User: The target is the STAS-like domain-containing protein of Pasteurella multocida.
Target sequence: MKRKQMTNEIKIYVKDFSDDPFGRDDNDGPFNGDKFRREYLSDAFKKFDKIIVDFDGLQAFPGTSFIGSAFVGLMTIDKIPYQTILSKLEVLPKDSVYPETVKIILNTQRHLTIGRL
Starting antibody Fv, numbered sequentially along each chain: VH: DVQLQESGPSLVKPSQTLSLTCSVTGDSITKNFWSWIRKFPGNRLEYMGFVLFIIYIHYNPSLKSRISITRDTSKNQYYLDLNSVTTEDTATYYCANMSTPYWGQGTLVTVSA VL: DIVLTQSPATLSVTPGNSVSLSCRASQSVSNSLHWYQQKSHESPRLLIKYAKKLQSGIPSRFSGSGSGTDFTLSINSVETEDFGMYFCQQHRTVNFTFGGGTKLEIK

Reply: All structures and binding outcomes here are computational estimates, and none has been measured.

User: Heavy Ser99 grazes target Phe61, while light Asn31 packs against target Gly57 and hydrogen-bonds to the Leu58 backbone. Is heavy S99T + light N31D predicted to bind more weakly or more strongly?

Reply: More weakly, with no reliable pose. Aspartate cannot donate a hydrogen bond as asparagine does, and target Asp56 may repel it, though either replacement could be responsible.

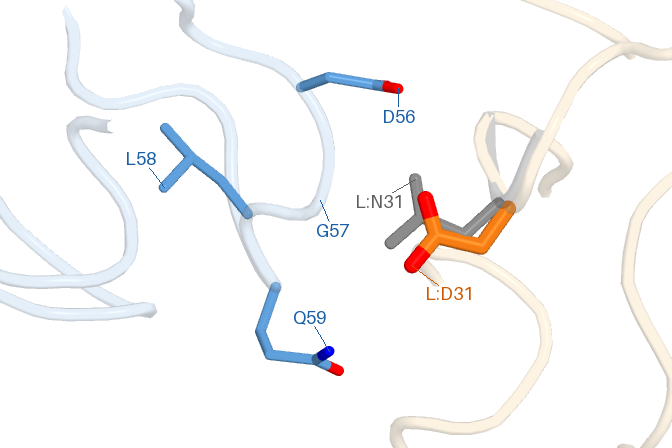
Light N31D, overlaid on the parent pose near target Asp56, Gly57 and Leu58, with the old side chain gray, the new orange and the target blue. These views use one predicted model apiece and draw its polar contacts as dashes; the description keeps to bonds found in a majority of the models.

User: Heavy Phe50 brushes target Val97. Does pairing its replacement with that same light-chain change, heavy F50I + light N31D, improve the modelled fit?

Reply: No, predicted binding worsens, and the pose is again uncertain. The shared aspartate is suspect, but it never appears alone.

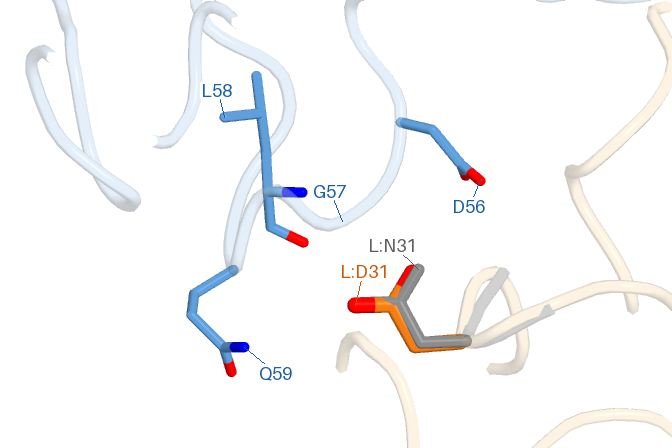
Light N31D, overlaid on the parent pose beside target Asp56 through Gln59.

User: Heavy Phe33 has no stable contact, heavy Phe50 brushes target Val97, and light Ser30 hydrogen-bonds to target Asp56. Which way does heavy F33V + heavy F50H + light S30I shift predicted affinity?

Reply: Downward, without a dependable pose. Isoleucine lacks serine's hydrogen-bonding hydroxyl, although losing the phenylalanines may also matter.

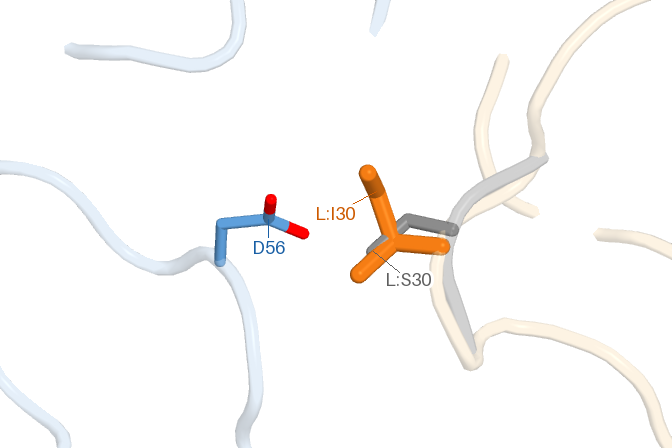
Light S30I, overlaid on the parent pose beside target Asp56.

User: Heavy Tyr56 rests on target Glu100 and Ile104. True or false: heavy Y56R weakens predicted binding.

Reply: True, and the mutant has no convincing pose. Arginine could pair with the glutamate, but this helical surface seems to prefer tyrosine's flat ring.

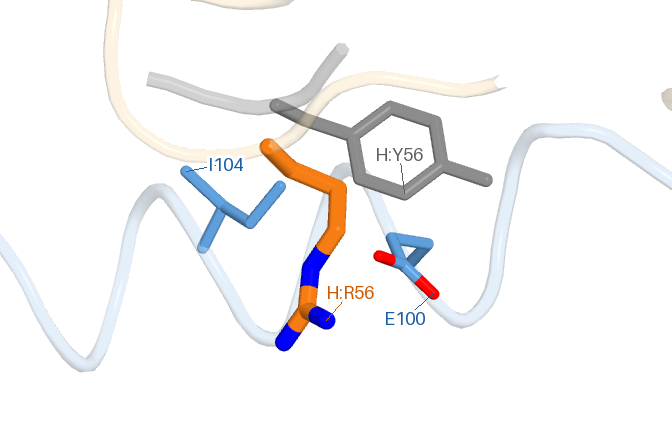
Heavy Y56R beside target Glu100 and Ile104.

User: Heavy Leu52 skims target Thr101, and light framework Lys49 skims target Gln59. Light Val94 packs against target Val97 and bonds backbone to backbone with Asp95. Weaker or stronger in the model: heavy L52T + light K49L + light V94Y?

Reply: Weaker, with no trustworthy pose. A rigid ring might disturb that backbone pairing, but the three effects cannot be separated.

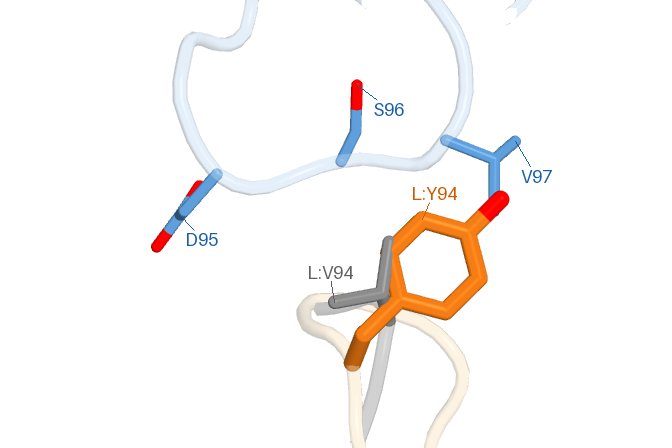
Light V94Y, overlaid on the parent pose near target Asp95, Ser96 and Val97.

User: Heavy Leu52 and light Lys49 keep those faint contacts, and heavy Tyr56 covers target Glu100 and Ile104. Does heavy L52D + heavy Y56I + light K49T improve predicted complementarity?

Reply: No, binding is expected to worsen, and the placement is unresolved. Removing the ring or bringing negative charge near target Glu100 could each hurt.

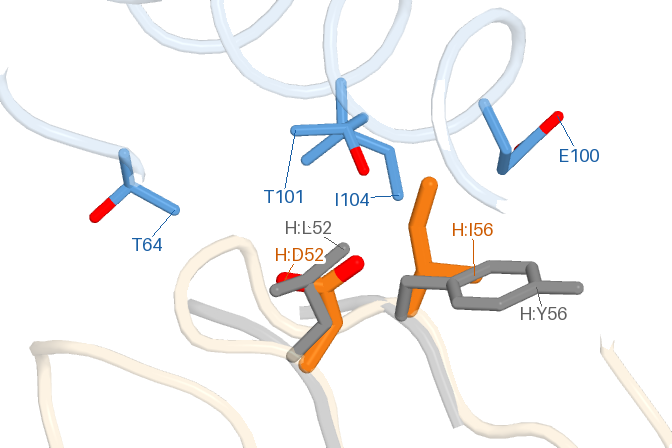
Heavy Y56I and heavy L52D, overlaid on the parent pose near target Glu100, Thr101 and Ile104.

User: Heavy Phe53, in CDR-H2, lies against target Thr64 and Ile105. Predict how heavy F53L shifts affinity.

Reply: Upward, by a large predicted margin. Leucine keeps those contacts and adds target Thr101 and Ile104, while heavy Asn32 gains a hydrogen bond to the target's Thr64 backbone. The smaller hydrophobic side chain probably lets the loop settle against the helices. This becomes the parent sequence.

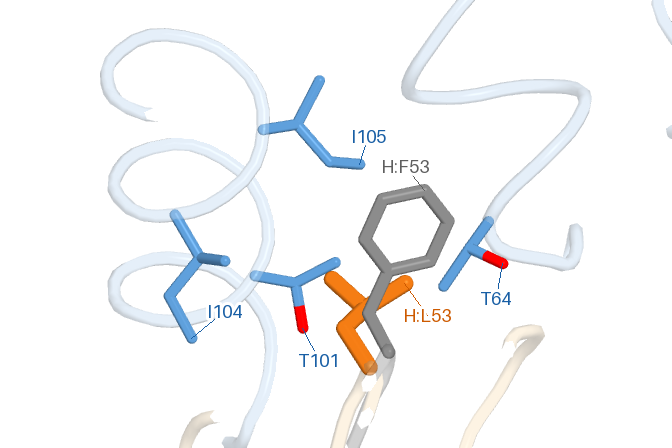
Heavy F53L among target Thr64, Thr101, Ile104 and Ile105.

User: Heavy Asn32 hydrogen-bonds with target Thr64 and, like heavy Ser99, touches target Phe61. Light Val94 meets target Asp95, Ser96 and Val97. True or false: heavy N32D + heavy S99Q + light V94K weakens modelled binding.

Reply: False; it barely shifts in the prediction, so the parent sequence stays. Heavy Asp32 loses the hydrogen bonds, heavy Gln99 still touches target Phe61, and heavy Tyr56 leaves target Ile104. Light Lys94 keeps the backbone bond and adds packing against target Asp95. Gains and losses may cancel.

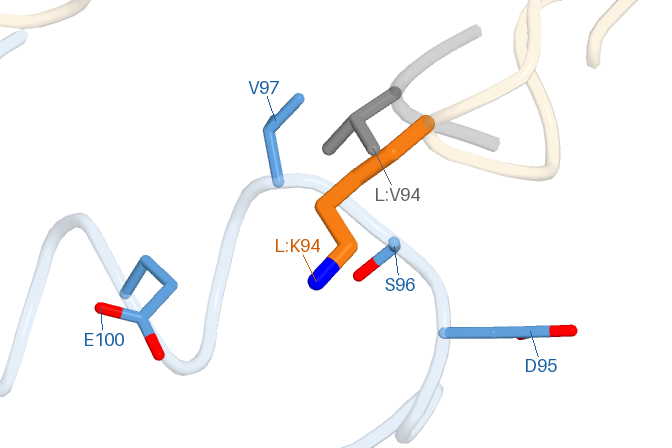
Light V94K beside target Asp95, Ser96, Val97 and Glu100.

User: Heavy Leu53 nestles against the target helices. Light Tyr50 lines target Leu58, Gln59 and Ala60 and hydrogen-bonds to the Phe61 backbone. Is heavy L53N + light Y50W predicted weaker or stronger?

Reply: Much weaker, with no credible pose. Asparagine puts a polar group on a hydrophobic patch, and tryptophan adds bulk while removing the hydroxyl. Either could explain it.

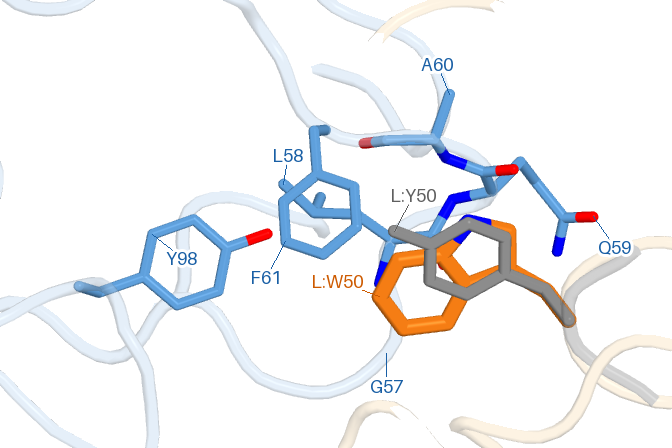
Light Y50W beside target Gly57 through Phe61 and Tyr98.

User: Heavy Phe33 grazes target Phe61, heavy Ser99 packs against it, and light Lys53 forms a salt bridge with target Asp20. Does heavy F33W + heavy S99R + light K53R improve the modelled fit?

Reply: Yes, predicted binding improves, giving a new parent sequence. Heavy Trp33 spans target Phe61, Gly63, Thr64, Val97 and Thr101, hydrogen-bonding to the last. Heavy Arg99 lies along target Phe61 to Gly63 and bonds to the Phe61 backbone. Light Arg53 keeps the salt bridge and bonds to the target's Gln59 backbone.

Heavy Phe50 now packs against target Val97 and light His91 against target Phe61, though heavy Leu52, Leu53 and Ile55 lose target Ile104. Larger hydrogen-bond donors plausibly fill unused space, but the credit belongs to the set.

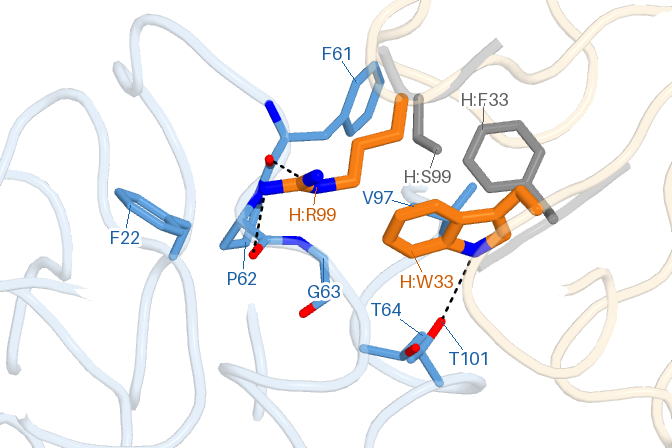
Heavy F33W and heavy S99R near target Phe61, Gly63, Thr64, Val97 and Thr101.

User: Light Val94 still pairs with the target's Asp95 backbone and touches Val97. Which way does light V94K alone move predicted affinity?

Reply: Neither way, so it is not kept. Lysine preserves both contacts and adds target Ser96, but forms no salt bridge. The backbone bond probably matters more than the choice between these side chains.

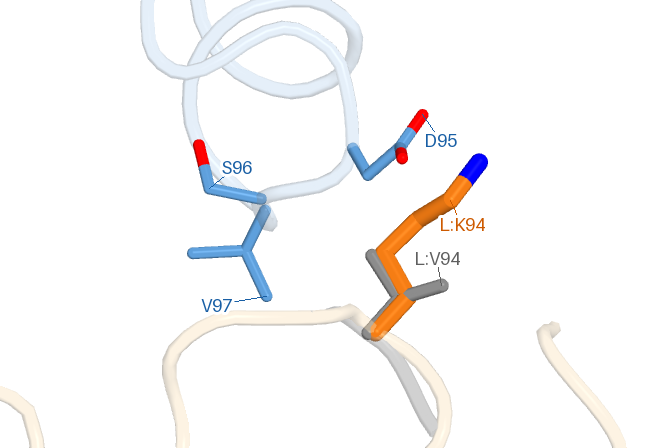
Light V94K beside target Asp95, Ser96 and Val97.

User: Heavy Asn32 hydrogen-bonds with target Thr64. True or false: heavy N32L makes a weaker binder in the model.

Reply: True, it is predicted weaker. Leucine packs against target Phe61 and Thr64 without those bonds, and heavy Trp33 loses target Gly63, Thr64 and its Thr101 hydrogen bond. The earlier Asp32 mutant lost the Thr64 bonds without an overall penalty, so unsettling the tryptophan may be the real cost.

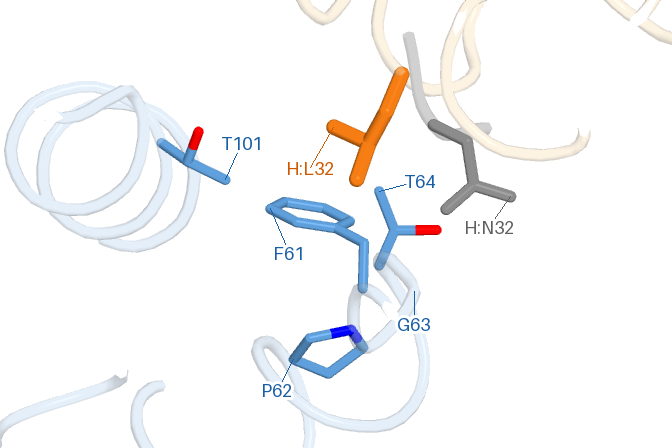
Heavy N32L near target Phe61 through Thr64 and Thr101.

User: Light Tyr50 runs along target Leu58 to Ala60 and bonds to the Phe61 backbone. Weaker or stronger, by prediction: light Y50L?

Reply: Far weaker. Leucine touches target Gly57 to Gln59 but misses Ala60 and Phe61, and light Asn31 loses its hold on the same loop. A new salt bridge from light Arg53 to target Asp19 does not compensate. Tyrosine's shape and hydroxyl likely help align both light-chain loops.

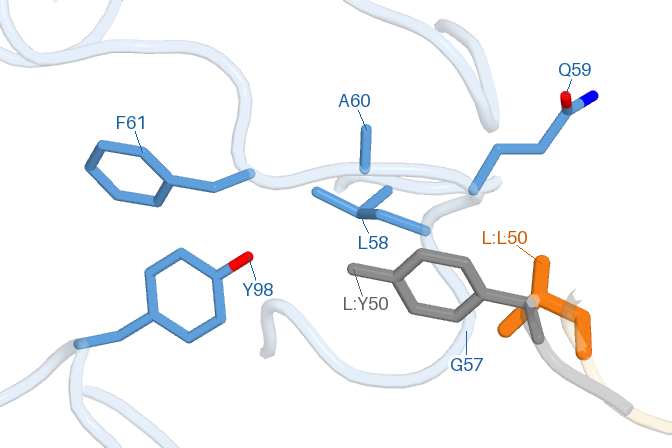
Light Y50L beside target Gly57 through Phe61 and Tyr98.

User: Heavy Trp33 bridges the target's Phe61 loop and helices, heavy Leu52 touches target Thr101, and light Lys49 skims target Gln59. Does heavy W33T + heavy L52H + light K49L improve predicted complementarity?

Reply: No, modelled binding worsens sharply, leaving no reliable pose. Threonine cannot cover tryptophan's footprint, a likely cause, although the other replacements may contribute.

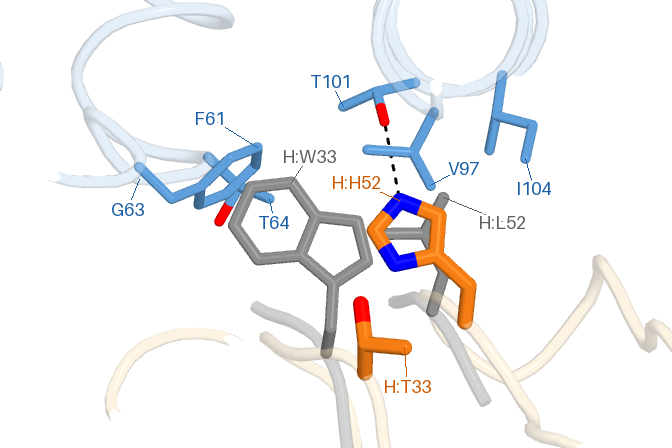
Heavy W33T and heavy L52H near target Phe61, Thr64, Val97, Thr101 and Ile104.

User: Light Arg92 now just packs against target Pro93, and light Val94 meets target Asp95 and Val97. Predict the direction for light R92Y + light V94K.

Reply: Upward; affinity likely rises, and both enter the parent sequence. The contact partners are unchanged, so they do not explain the gain. Since light V94K alone was neutral, the tyrosine is the likelier source, perhaps because its ring suits the proline, though the pair may cooperate.

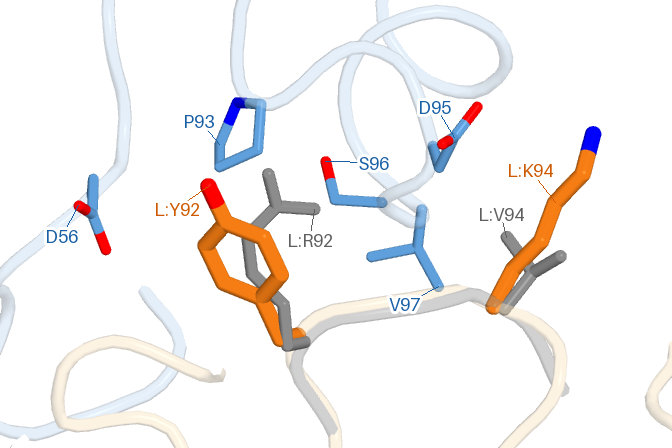
Light R92Y and light V94K near target Pro93, Asp95 and Val97.

User: Heavy Tyr56 covers target Glu100 and Ile104, and light Phe96 touches target Val97. True or false: heavy Y56K + light F96I lowers predicted affinity.

Reply: True, and the predicted drop is large. Lysine keeps both contacts and forms a salt bridge with target Glu100, but light Ile96 has no stable contact and heavy Trp33 loses packing against target Thr101. The charge pair apparently cannot offset removing both rings.

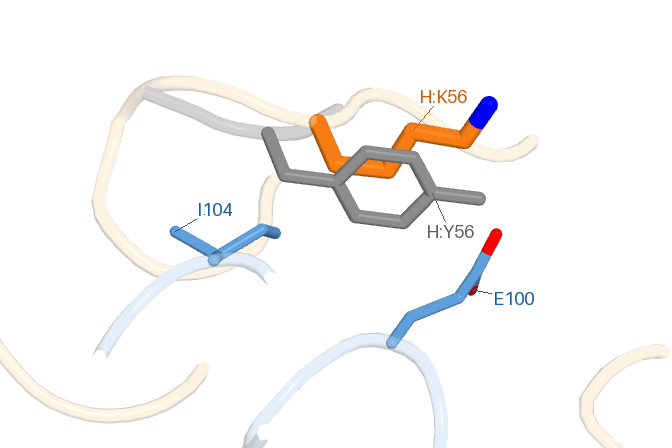
Heavy Y56K beside target Glu100 and Ile104.

User: Neither heavy Thr30 nor light Asn95 consistently touches the target. Is heavy T30A + light N95L predicted weaker or stronger?

Reply: Neither, and the parent sequence stays. The new side chains also make no lasting contact, which probably explains it.

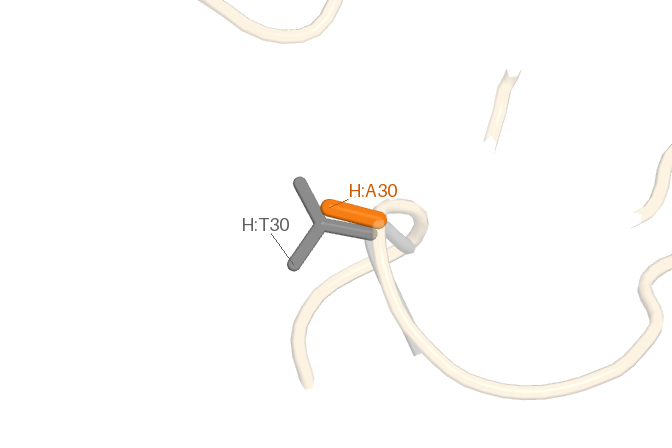
Heavy T30A, with no target residue close enough to draw.

User: Which design is best overall, and what does this target want?

Reply: The best carries heavy F33W + heavy F53L + heavy S99R + light K53R + light R92Y + light V94K. It is predicted to bind far better than the start, with a confidently modelled interface.
Its sequence: VH: DVQLQESGPSLVKPSQTLSLTCSVTGDSITKNWWSWIRKFPGNRLEYMGFVLLIIYIHYNPSLKSRISITRDTSKNQYYLDLNSVTTEDTATYYCANMRTPYWGQGTLVTVSA VL: DIVLTQSPATLSVTPGNSVSLSCRASQSVSNSLHWYQQKSHESPRLLIKYAKRLQSGIPSRFSGSGSGTDFTLSINSVETEDFGMYFCQQHYTKNFTFGGGTKLEIK

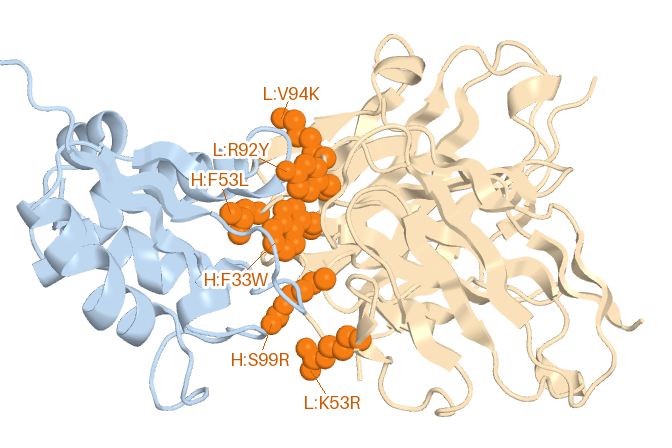
The final complex, with the target pale blue, the binder pale orange and the changed side chains as orange spheres.

Against the target's helices, the predictions favor a compact hydrophobic leucine at heavy 53 for Thr64 and Ile105, and tyrosine at heavy 56 over Glu100 and Ile104. They also favor heavy Trp33 and heavy Arg99, adopted together, for packing and hydrogen bonding around target Phe61 and Thr101, with heavy Asn32 bonding to target Thr64.

Along the target's Asp56 to Phe61 loop, they favor tyrosine at light 50 and retaining the small polar light Ser30 and Asn31. Positive charge at light 53 suits target Asp20. Rings at light 92 and 96 suit target Pro93 and Val97, while light 94 supplies a backbone bond with either valine or lysine.

The predictions discourage leucine at light 50 or heavy 32, and trading heavy Tyr56 for a charge. With less certainty, since these came in combinations, they also discourage aspartate at light 31, a polar heavy 53, and shrinking heavy Trp33 or light Phe96.